User: The target is a phosphate ABC transporter substrate-binding protein from Pseudomonadota: MATIASAGSIAVITGADGKGVGVSKDEIANIYLGNSSTYGNDITANPVDHSTGSATRKKFLKAVIGKSEQDFARHWSTRRFSGRGNPPKQLSGDSAVKRWVAENPDAIGYIDGKSMDKTVKLLLIIP

The starting nanobody, numbered sequentially, is: EVQLVESGGGLVQAGGSLRLSCVASGIIISEHALAWYRQPPGNERDWVATIFGSIKTYADSVKGRFTVSRDNAKNTLYLQMNSLEPEDTATYYCWDYNSGIWGQGTLVTVSS

Predicted complex (target, then binder):
Amino acid sequence: MATIASAGSIAVITGADGKGVGVSKDEIANIYLGNSSTYGNDITANPVDHSTGSATRKKFLKAVIGKSEQDFARHWSTRRFSGRGNPPKQLSGDSAVKRWVAENPDAIGYIDGKSMDKTVKLLLIIP
Amino acid sequence: EVQLVESGGGLVQAGGSLRLSCVASGIIISEHALAWYRQPPGNERDWVATIFGSIKTYADSVKGRFTVSRDNAKNTLYLQMNSLEPEDTATYYCWDYNSGIWGQGTLVTVSS
């Protein structure tokens, strides 16, 4: 059973002023795969990602999307080649992700649960 | 099975106070991240407040007026609402971020 703010948990976040509501893991996966640009009641979702190789990214991709970094890159390579969008913007570290979502109300991101604080709004916990 | 049951809603005059309760079963409330949301009549569900470990966060529209808290012994989440305004009229829901379960809602009506 996952504990709040435990090592290893992932917090899916948006800005404190964002219109995001509680979302399912499947909805988050679809957003990061480019299958949807919205969640809930047509709330815009602009995903941001962590840098390739980060432990947080590897955990998120496996737990939420069910893909390795290589498989995720392959997925997006196919979509970019066929003109179906670009992969989520990559940011370096939890602090950068928090800052970005705080400044961009349509943005959605993820951080280590230990990094959760009052500057952002929580959407989902991945244990 | 996880259940969240809200209560404490009702009709209150502007400037008044109410305390909402959300009794949880099937989870240990101290181990979860939890929130209050509200849905004004004819509108979408809006975030109100979150409790996550020792962290409490609030929507700008309720800061200073609403306080989220919990009683771990009673497995209950609370929302203390003070200085209520007609704009606070809504059905209030609790949400468990870990299980992805909503409560059924409790209606709060604030008359002027």
């Amino acid at each position: 059973m996952a504990t709040i703010a435990s090592a290893g948990s992932i917090a899916v976040i948006t800005g404190a002023d964002g219109k995001g509501v509680g979302v399912s893991k499947d909805e988050i996966a679809n957003i990061y795969l480019g299958n949807s640009s919205t969640y809930g009641n047509d709330i815009t979702a602009n995903p941001v990602d962590h840098s390739t190789g980060s432990a947080t990214r590897k955990k998120f991709l496996k737990a939420v999307i069910g893909k390795s970094e290589q498989d995720f890159a392959r997925h997006w390579s196919t979509r970019r080649f066929s003109g179906r969008g670009n992969p989520p913007k990559q940011l370096s570290g939890d602090s950068a992700v928090k800052r970005w979502v705080a400044e961009n109300p349509d943005a959605i991101g993820y951080i280590d649960g230990k990094s959760m604080d009052k500057t952002v709004k929580l959407l989902l916990i991945i244990p | 099975e996880v259940q969240l049951v809200e209560s404490g809603g009702g009709l209150v005059q502007a400037g008044g106070s109410l305390r909402l309760s959300c009794v949880a079963s099937g989870i240990i409330i101290s181990e979860h991240a939890l929130a209050w949301y509200r849905q004004p009549p004819g509108n979408e569900r809006d975030w109100v407040a979150t409790i996550f470990g020792s962290i409490k966060t609030y929507a700008d529209s309720v800061k200073g007026r609403f306080t989220v808290s919990r009683d771990n012994a009673k497995n209950t989440l609370y929302l203390q609402m003070n200085s209520l305004e007609p704009e606070d009229t809504a059905t209030y829901y609790c949400w468990d971020y870990n299980s992805g379960i909503w409560g059924q809602g409790t209606l709060v009506t604030v008359s002027s």

Reply: The structures and effects described here are computed predictions of the interface, not measurements.

User: Hypothetically, would Y97->H in the binder's CDR3 make binding worse or better?

Reply: Worse, by prediction. Neither the start nor this mutant has a reliable pose, so contacts cannot say why.

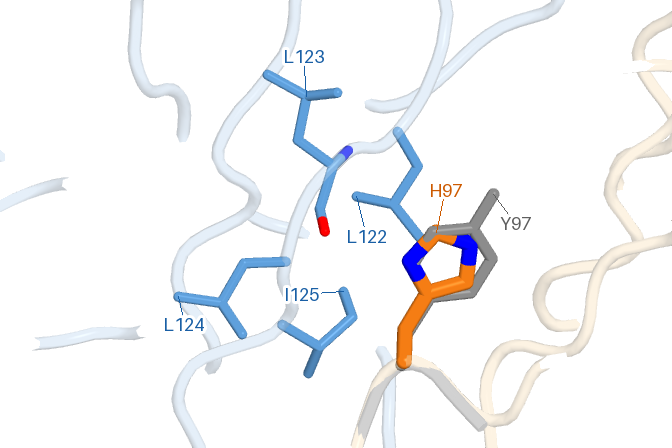
Y97->H near target L122 to I125, with the old side chain gray, the new one orange and target residues blue. Throughout, dashed lines are the polar contacts of just the one model drawn; the discussion ignores those that don't recur across predictions.

User: Is Y97->R a gain-of-affinity mutation?

Reply: No, it reduces predicted affinity. The placement is again too uncertain to explain the loss, and Y97 stays.

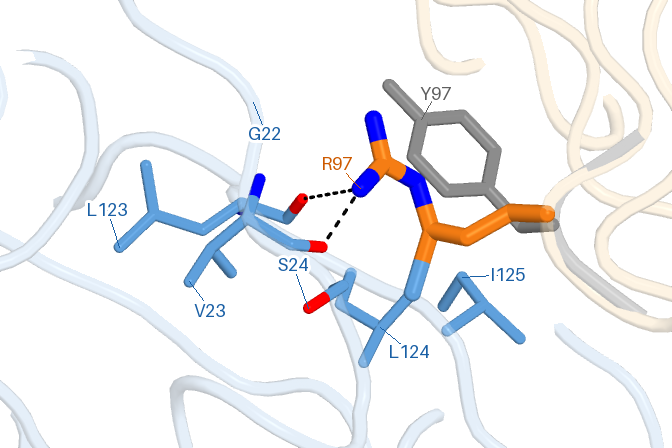
Y97->R near target G22 to S24 and L123 to I125, with the old binder laid onto the new pose.

User: Could N98->I, next door, cost the binder some of its grip?

Reply: No, the modelled grip tightens greatly. A well-defined pose emerges, with I98 against target I4, I125 and P127. That greasy patch probably suits a branched hydrocarbon better than a polar amide. This becomes the best design so far.

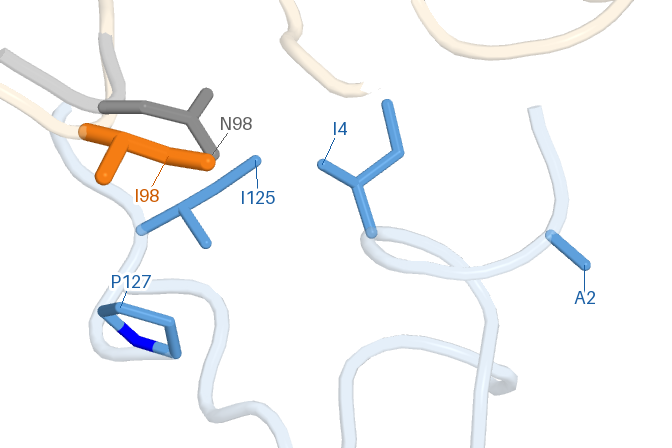
N98->I beside target A2, I4, I125 and P127.

User: Is binding impaired by Y97->L together with I98->T?

Reply: Yes, predicted binding is impaired. L97 keeps the backbone hydrogen bond to target I125 but no longer packs against it. The smaller, more polar T98 loses target I4 and only grazes I125 and P127. Either mutation could be responsible, and neither is kept.

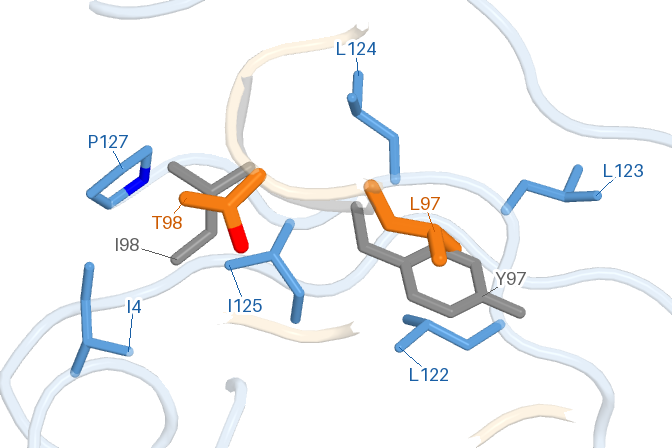
Y97->L and I98->T beside target I4, L122 to I125 and P127.

User: With I98 in place, would Y97->H make binding worse or better?

Reply: Much worse, in the prediction. Y97 lies along the target strand from L122 to I125, while the histidine mutant has no dependable pose. A smaller, more polar ring may suit that hydrophobic stretch less well.

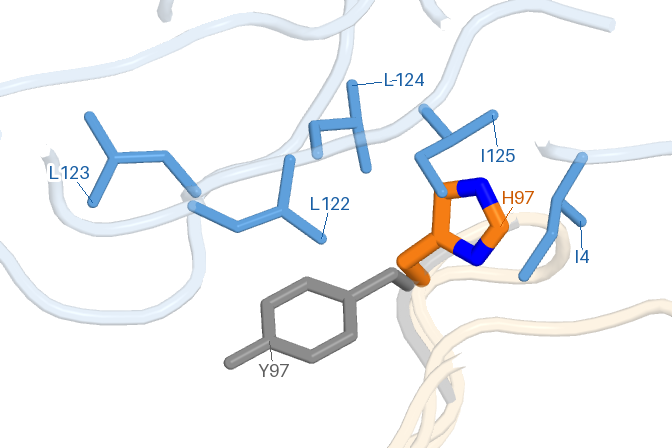
Y97->H laid onto the earlier design's pose, near target I4 and L122 to I125.

User: Does T57->F in CDR2 gain affinity?

Reply: No, predicted affinity is about unchanged. T57 touches target K118, and the larger ring extends to M116 and D117 as well. The added contact brings no clear benefit, so T57 stays.

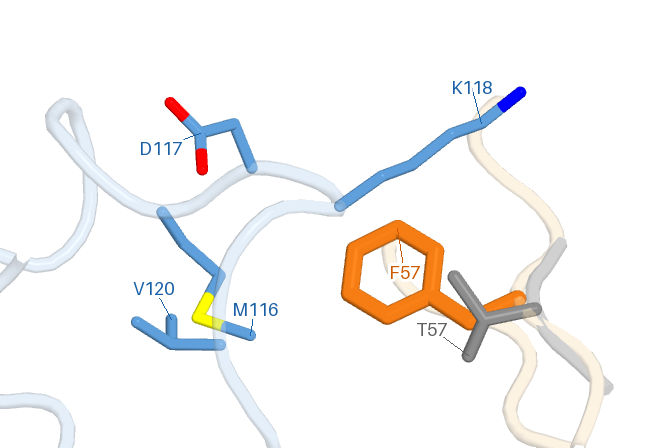
T57->F beside target M116, D117, K118 and V120.

User: Could A33->L in CDR1 loosen the grip?

Reply: Yes, the computed grip loosens sharply. A33 sits lightly against target I4, L122 and I125, and with leucine the pose becomes uncertain. There may be too little room for a larger side chain, even a hydrophobic one.

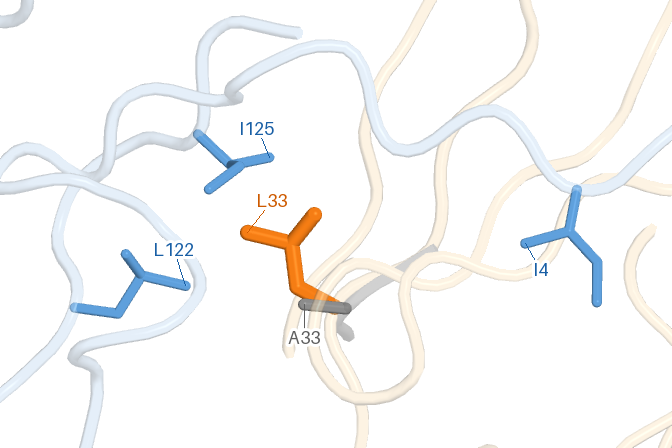
A33->L near target I4, L122 and I125.

User: Is binding impaired by G100->L in CDR3?

Reply: Yes, in the model it is. G100 skims target L124, and leucine adds only a faint touch on V23. Meanwhile binder Y97 gains a hydrogen bond to the target's L122 backbone but loses its packing on L124 and its backbone bond to I125. The bulk may push the loop out of position.

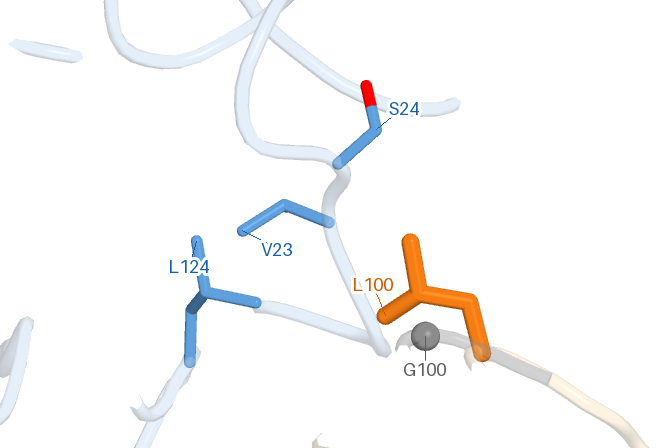
G100->L beside target V23, S24 and L124.

User: Would Y97->L alone make the binder worse or better?

Reply: Worse, as predicted. Leucine keeps target L122 to L124 and the backbone bond to I125, but gives up packing on I125. Hydrophobicity alone seems unable to replace tyrosine's broad ring.

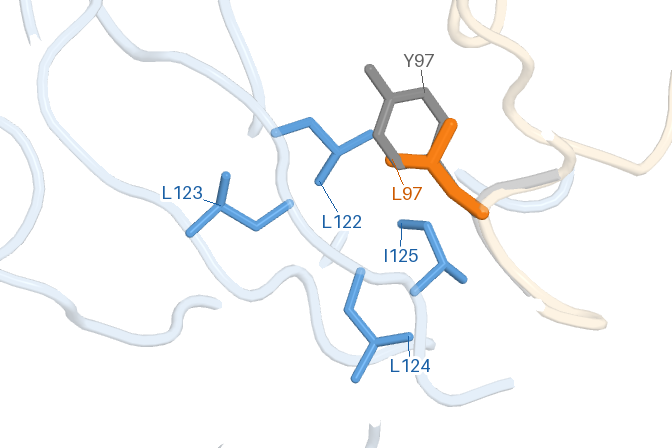
Y97->L beside target L122 to I125.

User: Is K56->R in CDR2, paired with Y97->M, a gain in affinity?

Reply: No, computed affinity falls. R56 brushes target K118 much as lysine does. M97 retains only target L122, losing the rest of the strand and the backbone bond. That makes methionine the likelier cause, though the pair does not isolate it.

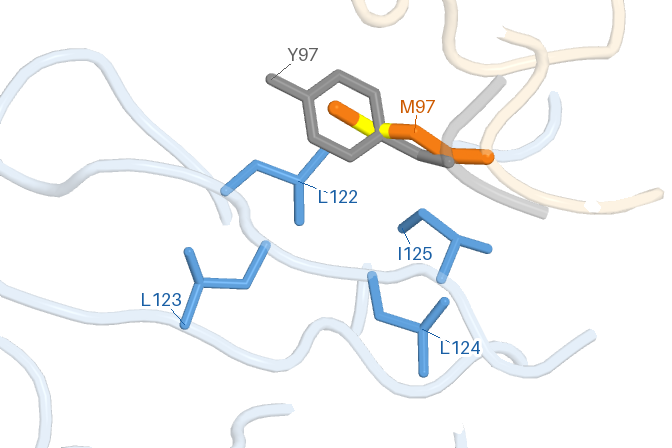
Y97->M beside target L122 to I125.

User: Could K56->W cost some grip?

Reply: No, the predicted grip stays about as before. Both side chains only graze target K118, suggesting this position contributes little. K56 stays.

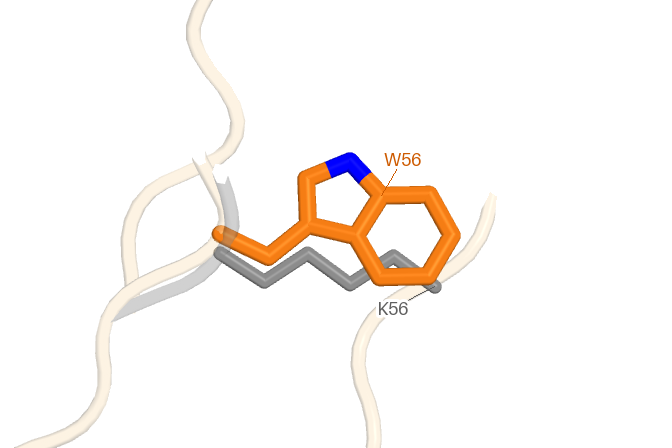
K56->W, with no target residue close enough to be drawn.

User: Does A33->S impair binding?

Reply: Yes, modelled binding suffers. Serine keeps a light touch on target I125 but loses I4 and L122, and binder I98 also comes away from I4. Given the leucine result, this spot seems to need something both small and nonpolar.

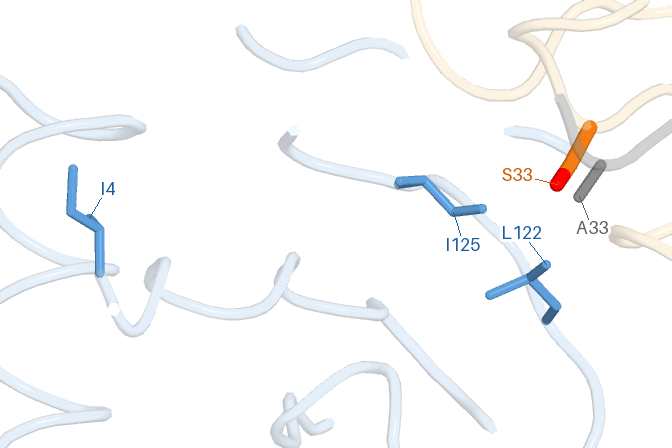
A33->S near target I4, L122 and I125.

User: Hypothetically, would F52->L in CDR2 make binding worse or better?

Reply: Better, according to the prediction. F52 rests on target I4, A5 and M116, whereas leucine holds only I4. Binder I55 and T57 also let go of target K118, so the contacts do not explain the gain. This is now the best design so far.

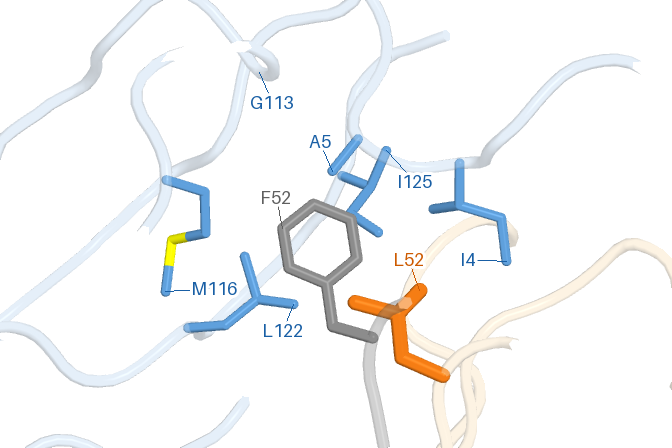
F52->L among target I4, A5, G113, M116, L122 and I125.

User: Do H32->S in CDR1 and Y97->H together raise affinity?

Reply: No, predicted affinity drops steeply. S32 just reaches target I4, where H32 has no stable contact. H97 covers the target strand, keeps the backbone bond to I125 and adds a hydrogen bond to the L122 backbone. However, binder D60 comes near target D17, and these like charges may repel. The loss cannot be assigned to either mutation, and both are dropped.

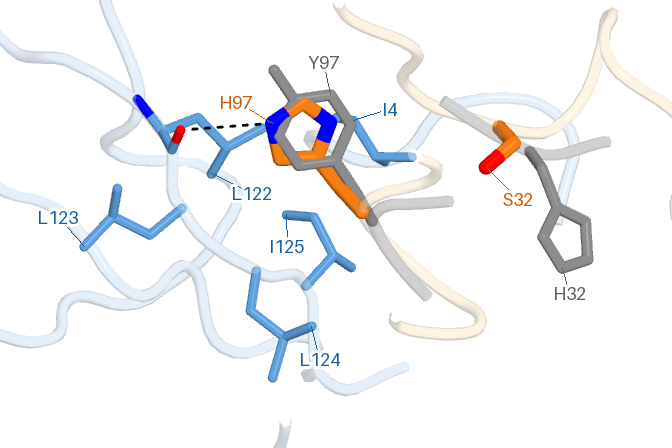
H32->S and Y97->H near target I4 and L122 to I125.

User: Could T57->F with G100->A cost the binder some grip?

Reply: No, the modelled grip tightens. T57 has no lasting contact in the best design so far, whereas F57 lies against target M116, D117 and K118. A100 settles onto target S24, which glycine only skims. Binder L52 also reaches target M116, though binder W95 loses target L124 and its hydrogen bond to the L123 backbone. T57->F alone is neutral in the F52 design, but no mutant separates the pair here. Both are carried forward.

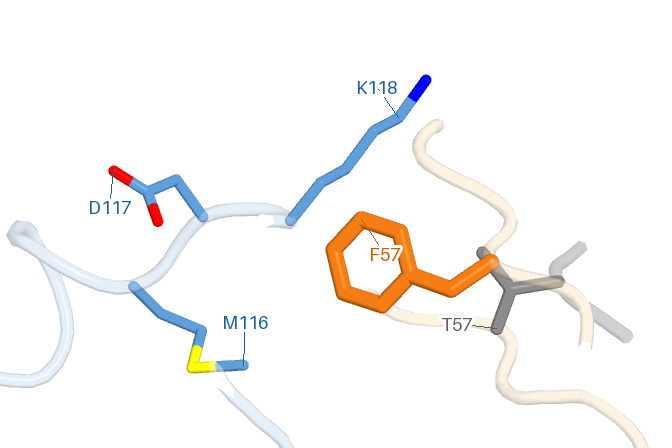
T57->F beside target M116, D117 and K118.

User: Is binding impaired by Y97->H in this design?

Reply: Yes, the prediction is weaker binding. Histidine keeps tyrosine's contacts with target L122 to I125 and adds a hydrogen bond to the L122 backbone, so lost contacts are not the explanation. Its greater polarity may be costly on this surface.

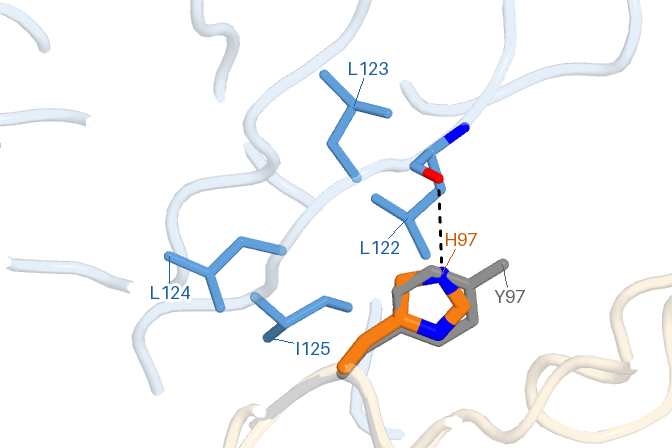
Y97->H beside target L122 to I125.

User: Would A100->S make binding worse or better?

Reply: Neither, by prediction. Both small side chains rest on target S24, and the hydroxyl seems to add little. A100 stays.

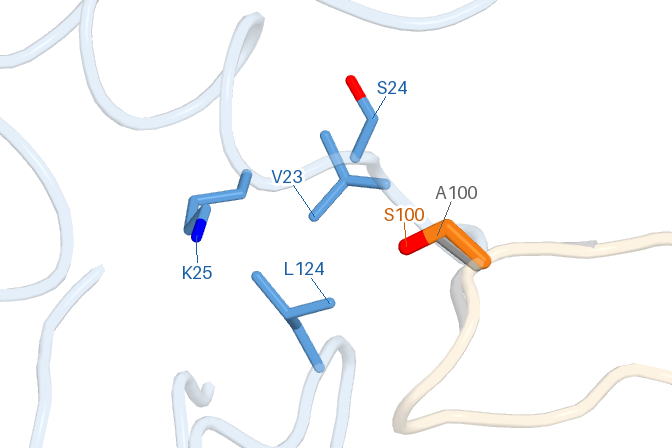
A100->S beside target V23, S24, K25 and L124.

User: Which design comes out best overall?

Reply: The one carrying F52->L, T57->F, N98->I and G100->A, which has a confidently modelled interface and is predicted to bind far better than the start: EVQLVESGGGLVQAGGSLRLSCVASGIIISEHALAWYRQPPGNERDWVATILGSIKFYADSVKGRFTVSRDNAKNTLYLQMNSLEPEDTATYYCWDYISAIWGQGTLVTVSS

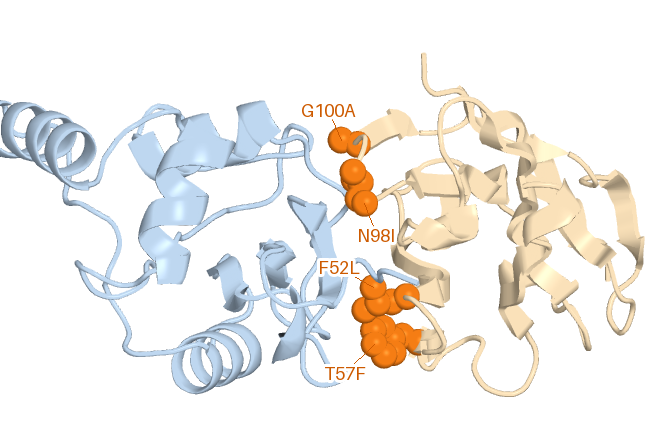
The final complex, with the target pale blue, the binder pale orange and the side chains that differ from the start as orange spheres.

User: What does this target want from a binder?

Reply: The predictions favor hydrophobic coverage of the target's L122 to I125 strand and the nearby I4 and P127. Binder I98 supplies a branched nonpolar side chain, the largest single gain. Y97 supplies a broad ring and a backbone hydrogen bond to target I125, and every mutant replacing it fares worse.

In CDR2, leucine is favored over phenylalanine at 52, facing target I4 and M116. F57 covers target M116 to K118, though its own benefit is unproven, and position 56 appears tolerant. Binder Y37, W95 and W102 meet the target's V21 to V23 loop, but no mutant tests them.

The predictions also favor small residues at binder 33 and 100: alanine at 33, and alanine or serine at 100. They argue against leucine at either site, serine at 33, asparagine at 98, and giving up the tyrosine at 97, even for an extra hydrogen bond.